Researcher: A tryptophan on a strand of this heavy metal-associated protein stands out at the binding site, which also takes in a neighbouring helix and loops. The binder is a 94-residue minibinder.

Target sequence: MTIVKYKTNIHCGSCIKSVTPVLNNLDNIDLWKVDLEHDDKILEVTIDDEDKNSVVEAVKSAGFEIEEIQ

Starting binder: SRMRMMIVKFYLRILRAYIERLQEMRRQGRVRPAHEQAALDMAIRFYDWFAEEVRRAEENGEEIPEWMLENYELTLRYEIRILRDALEEILRNN

Modelled complex:
């Protein structure tokens, strides 16, 4: 399992409501969380197969910006 | 766990109390800046959704995964802080 972090513009609890279904539909992630206290609104994801792009596409489909960080 | 769910329900009650207080102030015309109105509206939408998720899970005997409860607790604490700060600003300026 690999932990991947993303910089996002997910900025509120209502935003969490919007992004939850698209992230929960991904078969390759084990868990995710958003650090709303961080200026970059860090999304942290634990993935099984290192398919980091499926997370990017899911978050964009919910209407948010996202960029992988190392 | 049962303890994590109790903590989350406690934070839900606190958030609800802030929402109710700020909604009363809004009815009195005391929530004026757009960012405070937006913060209250966003908190209400999140509260309504998450409170319903908890209610439905308990009624159906379903468990919310521990990692989701941890994530939701962090989000609840954030929303509580945002509304607390808004309330303090309103009280300071009136």
């Amino acid at each position: 399992m690999t932990i991947v972090k993303y910089k996002t513009n997910i900025h509120c609890g209502s935003c969490i409501k919007s992004v939850t279904p698209v992230l929960n539909n991904l078969d390759n992630i084990d868990l995710w969380k958003v650090d709303l206290e961080h200026d970059d609104k860090i999304l942290e994801v634990t993935i099984d197969d290192e398919d980091k792009n499926s997370v990017v596409e899911a978050v964009k489909s919910a209407g948010f910006e996202i960029e992988e960080i190392q | 766990s049962r303890m994590r769910m109790m903590i989350v329900k406690f934070y839900l009650r606190i958030l609800r109390a802030y929402i109710e207080r700020l909604q009363e102030m809004r009815r009195q015309g005391r929530v004026r800046p757009a960012h405070e109105q937006a913060a209250l509206d966003m908190a209400i939408r999140f509260y309504d959704w998450f409170a319903e998720e908890v209610r439905r899970a308990e009624e159906n005997g379903e468990e919310i995964p521990e990692w989701m409860l941890e994530n939701y607790e962090l989000t609840l604490r954030y929303e509580i802080r945002i509304l607390r700060d808004a309330l303090e600003e309103i009280l300071r300026n009136n």

How do they meet?

Modeller: The structures and binding effects here are all predictions, with no binder made or measured. Binder helix 2 faces the target's C12 and the helix running through G13, S14, K17 and T20. Binder helix 3 follows the strand bearing that tryptophan, W32, to the loop at L36 and E37, and also reaches G13.

Researcher: What does R45->Y/F46->K do to the starting binder?

Modeller: Predicted affinity falls sharply. In the start, binder R45 hydrogen-bonds to target S14 and binder F46 rests against target G13, but the mutant cannot be placed reliably. Glycine leaves backbone exposed, which a flat ring may cover better than a charged lysine, though either mutation could be responsible.

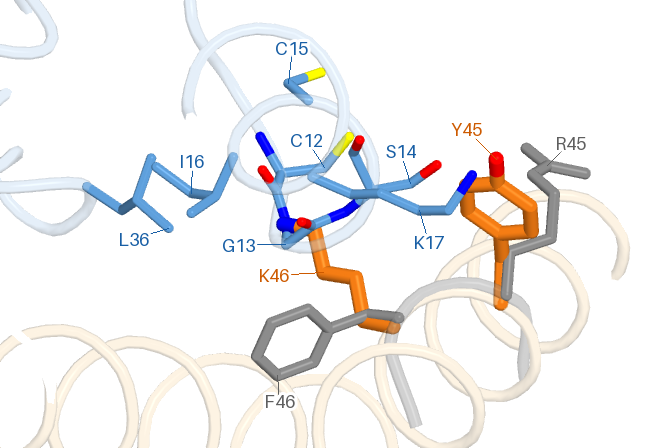
R45->Y/F46->K overlaid on the starting pose near target G13 and S14, with old side chains gray, new ones orange and target residues blue. Throughout, dashed lines are the polar contacts of just the one model drawn; only those that persist from model to model count as bonds in the text.

Researcher: And N71->Q/Y78->V, in helix 3?

Modeller: This is a much better predicted binder and becomes the running best. Binder N71 touches target K33, whereas the longer Q71 lies against W32 and V34 and hydrogen-bonds to the V34 backbone. Binder V78 keeps the tyrosine's contact with target L36 but not E37. Meanwhile, binder L74 gains target L36 and E37, and binder T75 gains I16. Longer reach at 71 and less bulk at 78 may together seat the helix more closely.

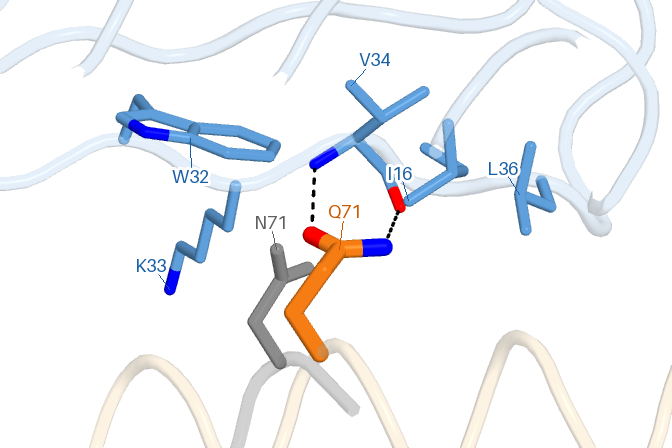
N71->Q beside target W32, K33 and V34.

Researcher: With those carried forward, how does F46->Y/Q71->V fare?

Modeller: It is expected to be a far weaker binder, and its position on the target is uncertain. Valine's side chain cannot make glutamine's hydrogen bond to target V34, and tyrosine adds a hydroxyl to the ring over target G13. Either could contribute.

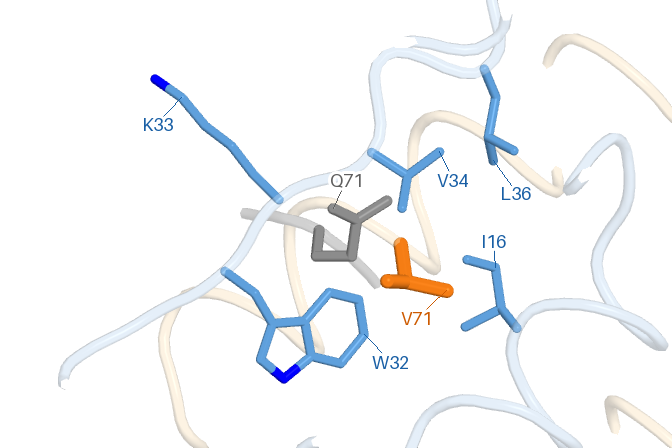
Q71->V overlaid on the earlier pose, near target W32 and V34.

Researcher: What about M42->Y/V78->S?

Modeller: Predicted affinity decreases greatly, and no dependable complex emerges. In the running best, binder M42 touches target S14 and binder V78 touches target L36. A rigid ring may crowd the first spot, while serine would offer the leucine little nonpolar surface.

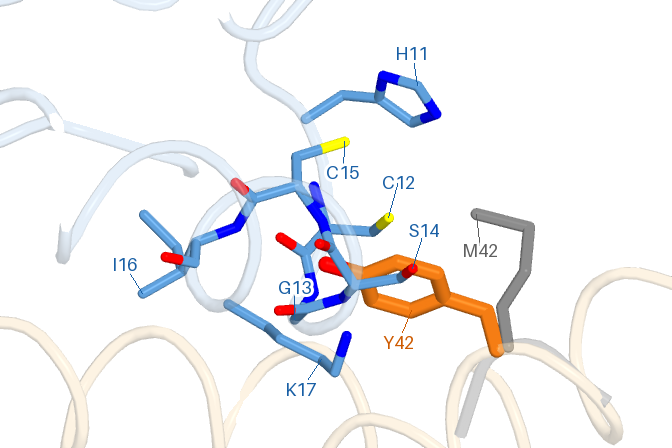
M42->Y superimposed on the earlier pose, near target C12 and S14.

Researcher: Suppose the mutations are F46->S/W67->V.

Modeller: That gives a much poorer predicted binder, with no clear docking arrangement. Binder F46 covers target G13, and binder W67 lies against target L31 and W32. Removing both rings probably strips packing from two separate parts of the site.

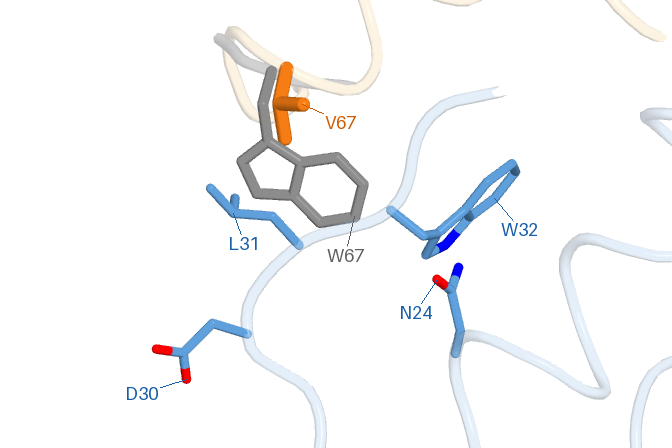
W67->V with target L31 and W32.

Researcher: How does F46->Y/I82->K compare?

Modeller: Predicted affinity falls steeply. Binder F46 sits on target G13, but binder I82 has no persistent target contact, and the mutant's placement is unresolved. The contacts do not explain a loss this large.

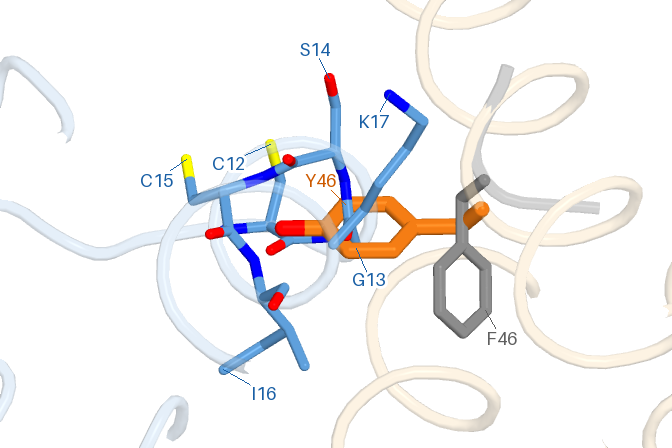
F46->Y laid over the earlier pose, near target G13 and I16.

Researcher: What happens with M68->L/T75->E?

Modeller: The mutant is expected to be a much weaker binder and lacks a trustworthy pose. Binder M68 only grazes target T20 and N24, while binder T75 nestles against I16 and L36. A charge between those nonpolar target residues is a plausible cost, although its effect is not isolated.

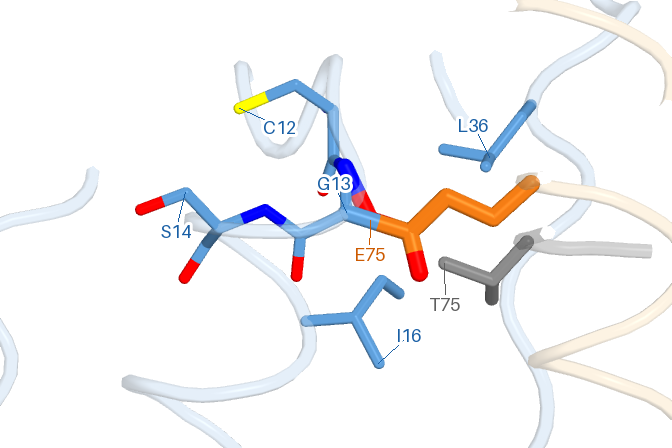
T75->E near target I16 and L36.

Researcher: And L74->M/R81->N?

Modeller: There is a large decrease in predicted affinity, with no settled binding geometry. Binder L74 lies against target L36 and E37, and binder R81 forms a salt bridge with E37. Asparagine cannot keep that charge pair, and flexible methionine may fit the loop differently, but their shares of the loss are unknown.

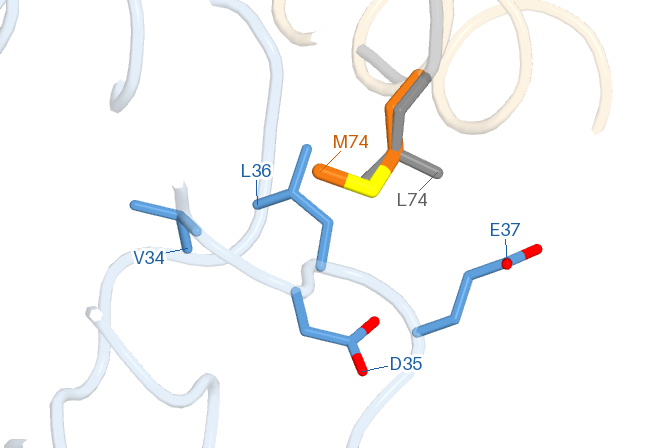
L74->M overlaid on the earlier pose, beside target L36 and E37.

Researcher: In helix 2, what does M42->S/R45->S do?

Modeller: Predicted affinity rises, making this the running best. Beforehand, binder M42 touches target S14, and R45 only skims target S14 and K17. Now S42 hydrogen-bonds to the S14 backbone and S45 to K17. Small hydroxyl groups seem to suit this polar patch, and removing a positive charge near the lysine may also help.

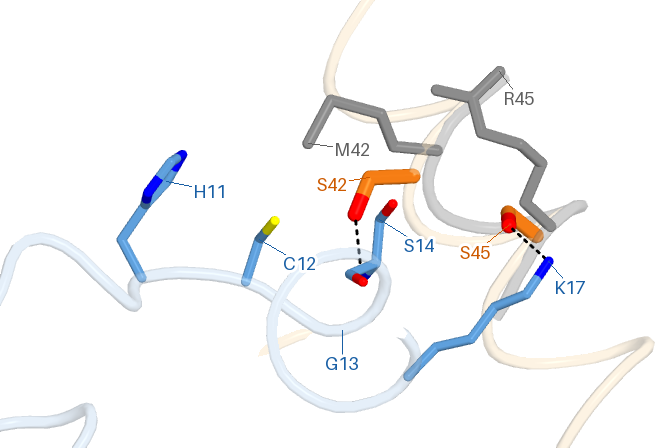
M42->S/R45->S facing target S14 and K17.

Researcher: Keeping both serines, what about W67->Y/L74->F?

Modeller: Predicted affinity is about unchanged, so neither mutation is kept. Binder Y67 touches target L31 and W32 as the tryptophan does. F74 adds target D35 to the leucine's contacts with L36 and E37, and binder V78 gains E37. Both rings appear tolerated, but the extra contact brings no net benefit.

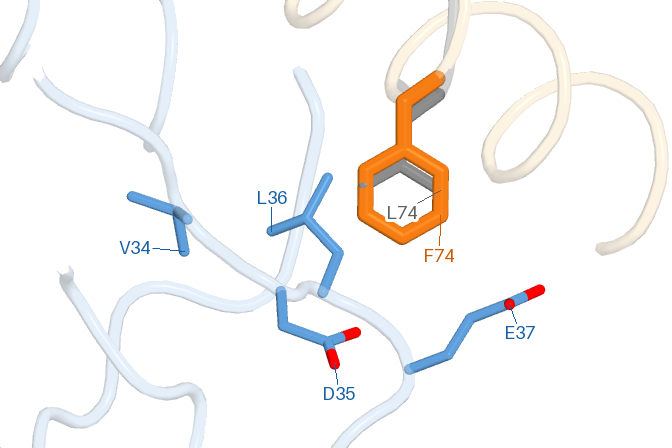
L74->F beside target D35, L36 and E37.

Researcher: What comes of S42->Q/T75->V?

Modeller: It is a far poorer predicted binder. Binder Q42 still touches target S14 but loses the serine's backbone hydrogen bond. V75 meets target I16 and L36 as threonine does, yet binder Q71 loses its packing against target V34. The missing bond and a subtle shift along the strand could both matter.

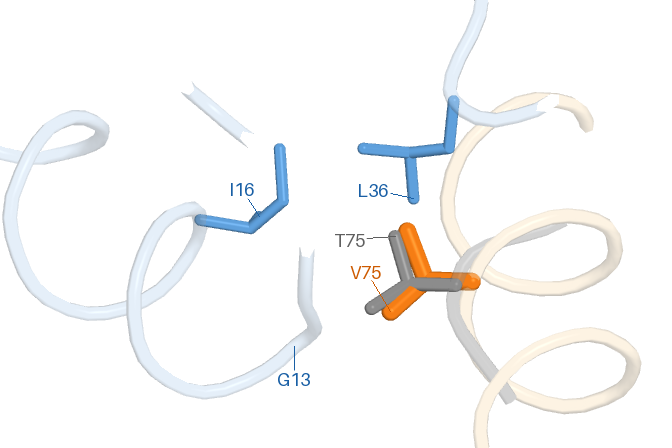
T75->V with target G13, I16 and L36.

Researcher: And Q71->R/V78->G?

Modeller: Predicted affinity falls a long way, leaving the binding mode undefined. Binder Q71 fits against target W32, K33 and V34, where arginine would bring a positive charge near the lysine. Glycine removes the side chain touching target L36 and may also loosen helix 3.

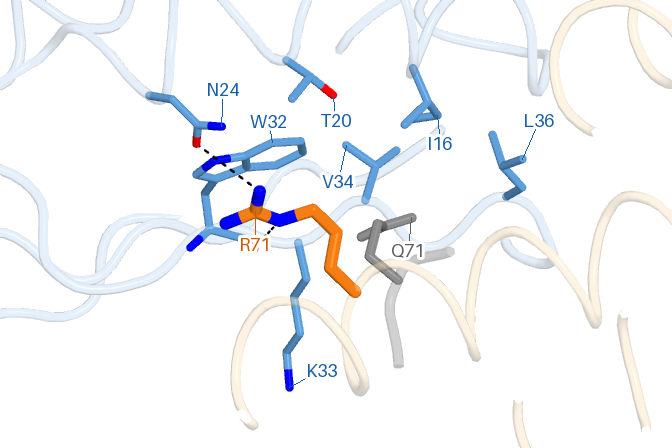
Q71->R near target W32, K33 and V34.

Researcher: How about F46->Y/E79->D?

Modeller: This one is expected to be a weaker binder. Binder Y46 retains the contact with target G13 and adds I16, while binder S42 gains a hydrogen bond to S14. D79 preserves the glutamate's bond to the G13 backbone but no longer packs against that residue. The shorter acid or the added hydroxyl may cost more than the new contacts supply.

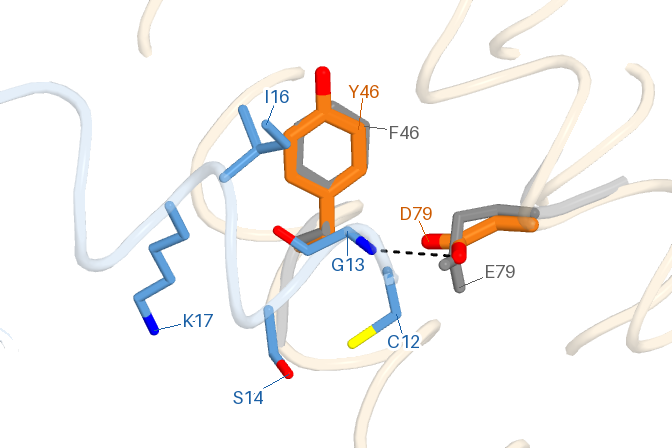
F46->Y/E79->D around target G13, S14 and I16.

Researcher: What is the effect of W67->Y/M68->N?

Modeller: Predicted affinity decreases. Binder Y67 maintains contact with target L31 and W32, and position 68 goes from brushing target T20 and N24 to brushing N24 and W32. These contacts explain little. Since Y67 is tolerated in another pairing, asparagine's low helix propensity is a possible cause.

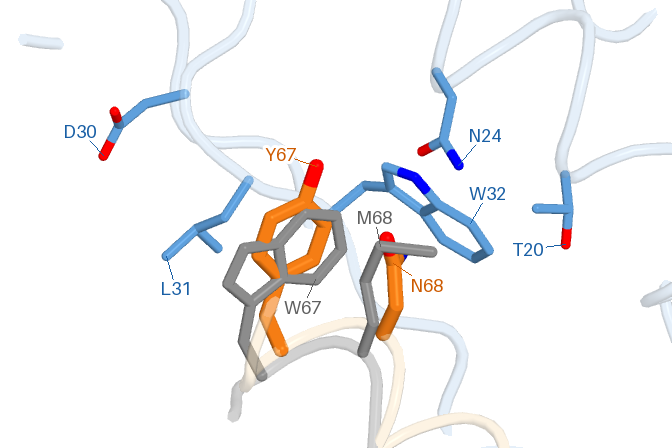
W67->Y/M68->N near target N24, L31 and W32.

Researcher: Where does Y72->Q/E79->K stand?

Modeller: It is a much poorer predicted binder, without a credible bound arrangement. Binder Y72 scarcely reaches target T20, but E79 hydrogen-bonds to the target's G13 backbone. Lysine cannot accept a hydrogen bond as glutamate does, which may account for the loss, though the tyrosine could also support the binder's fold.

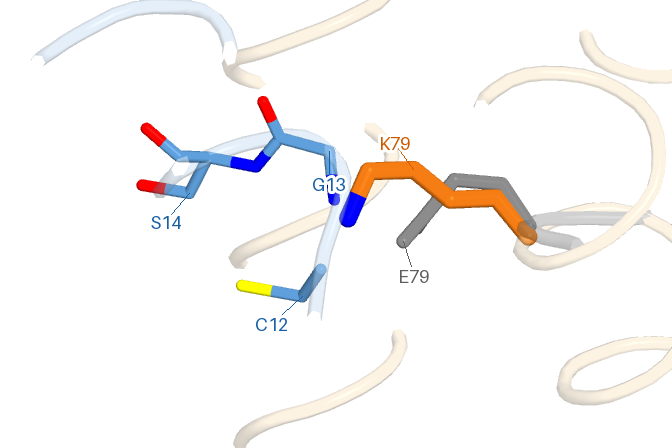
E79->K superimposed on the earlier pose, beside target C12, G13 and S14.

Researcher: And W67->F/Q71->Y?

Modeller: Predicted affinity decreases sharply, and the mutant's contacts cannot be assigned. Phenylalanine offers target L31 and W32 a smaller ring than tryptophan does. Tyrosine may be too bulky and rigid for the spot where binder Q71 bonds to target V34.

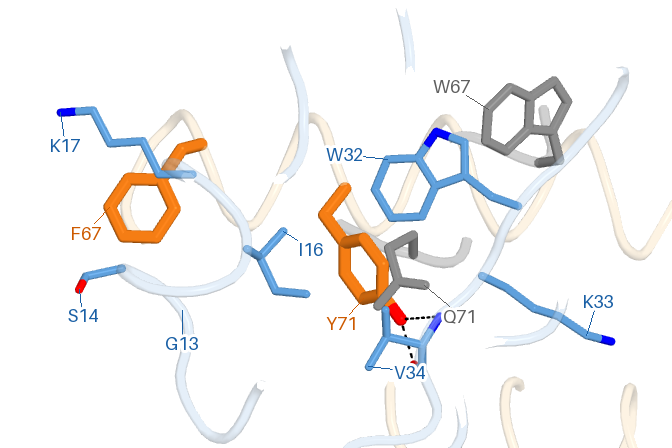
W67->F/Q71->Y with target W32, K33 and V34.

Researcher: What does S45->E/R81->A change?

Modeller: Predicted affinity stays roughly level, and the running best stands. Binder E45 replaces the serine's hydrogen bond to target K17 with a salt bridge and lies against S14 and K17. A81 gives up the arginine's salt bridge to target E37. The two changes may cancel, or both may matter little.

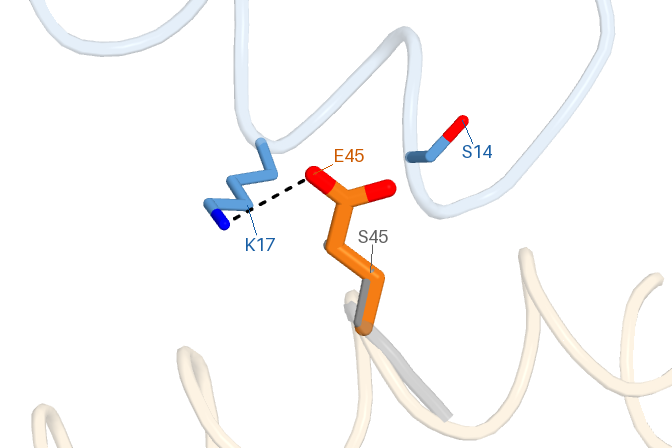
S45->E beside target S14 and K17.

Researcher: How does W49->I/Q71->I turn out?

Modeller: It is expected to be a far weaker binder, with no reliable placement. Binder W49 spans target K17 and T20, a surface isoleucine would probably cover less well. At binder position 71, isoleucine branches close to the backbone and has no amide to bond with target V34.

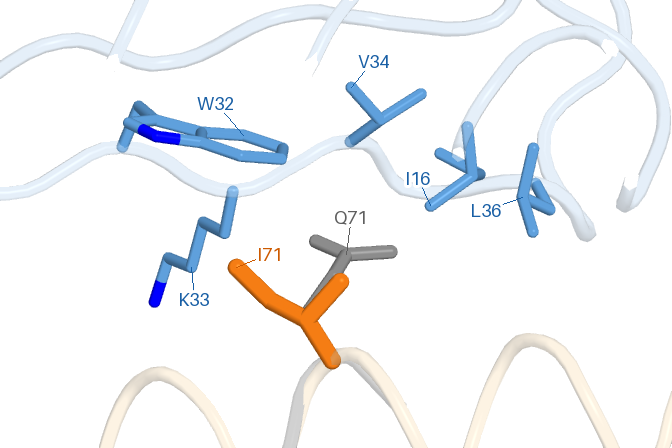
Q71->I laid over the earlier pose, near target W32 and V34.

Researcher: And W67->H/Q71->M?

Modeller: It is about as good a predicted binder as the running best, which stays in place. Binder H67 keeps the contact with target L31 but loses W32. M71 lacks the hydrogen bond to target V34, yet still touches W32, K33 and V34 and adds I16 and L36. Wider packing by a flexible, unbranched chain may make up for the bond.

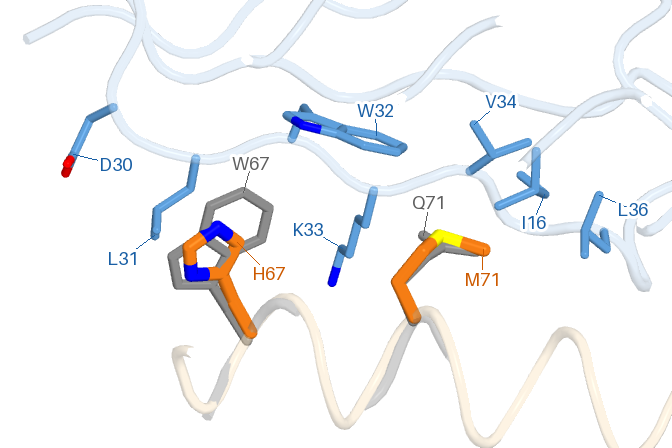
W67->H/Q71->M among target I16, L31, W32, V34 and L36.

Researcher: Which design is best overall?

Modeller: The one carrying M42->S/R45->S/N71->Q/Y78->V. It is a much better predicted binder than the start, and its interface is modelled with confidence.

Its sequence: SRMRMMIVKFYLRILRAYIERLQEMRRQGRVRPAHEQAALDSAISFYDWFAEEVRRAEENGEEIPEWMLEQYELTLRVEIRILRDALEEILRNN

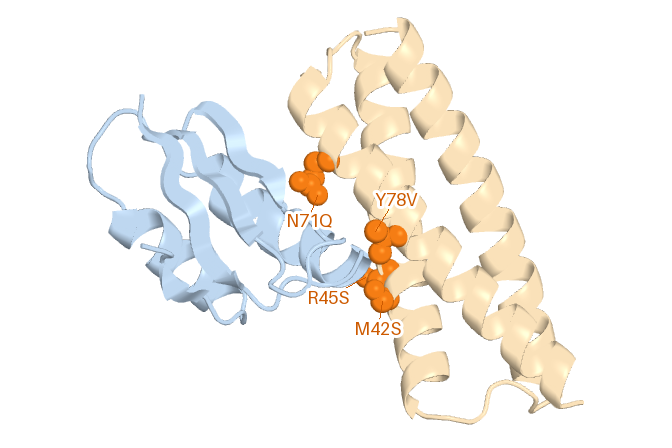
The whole final complex, with the target pale blue, the binder pale orange and side chains that differ from the start as orange spheres.

Researcher: So what does this target want from a binder?

Modeller: The mutations come in pairs, so preferences at single positions are inferences. On binder helix 2, the predictions favor small polar residues at 42 and 45, facing target S14 and K17, with glutamate also plausible at 45. They favor keeping the rings of F46 over target G13 and W49 over K17 and T20.

On helix 3, they favor an aromatic residue at 67 beside target L31, and a long, neutral, unbranched side chain at 71, glutamine or methionine, along target W32 to V34. Binder L74, T75 and a compact V78 surround target L36, and binder E79 bonds to the G13 backbone. The salt bridge from binder R81 to target E37 appears dispensable, at least alongside E45.

The predictions argue against lysine at 46 or 79, tyrosine at 46, a charge at 75, larger residues at 42, serine or glycine at 78, and beta-branched, aromatic or positive side chains at 71.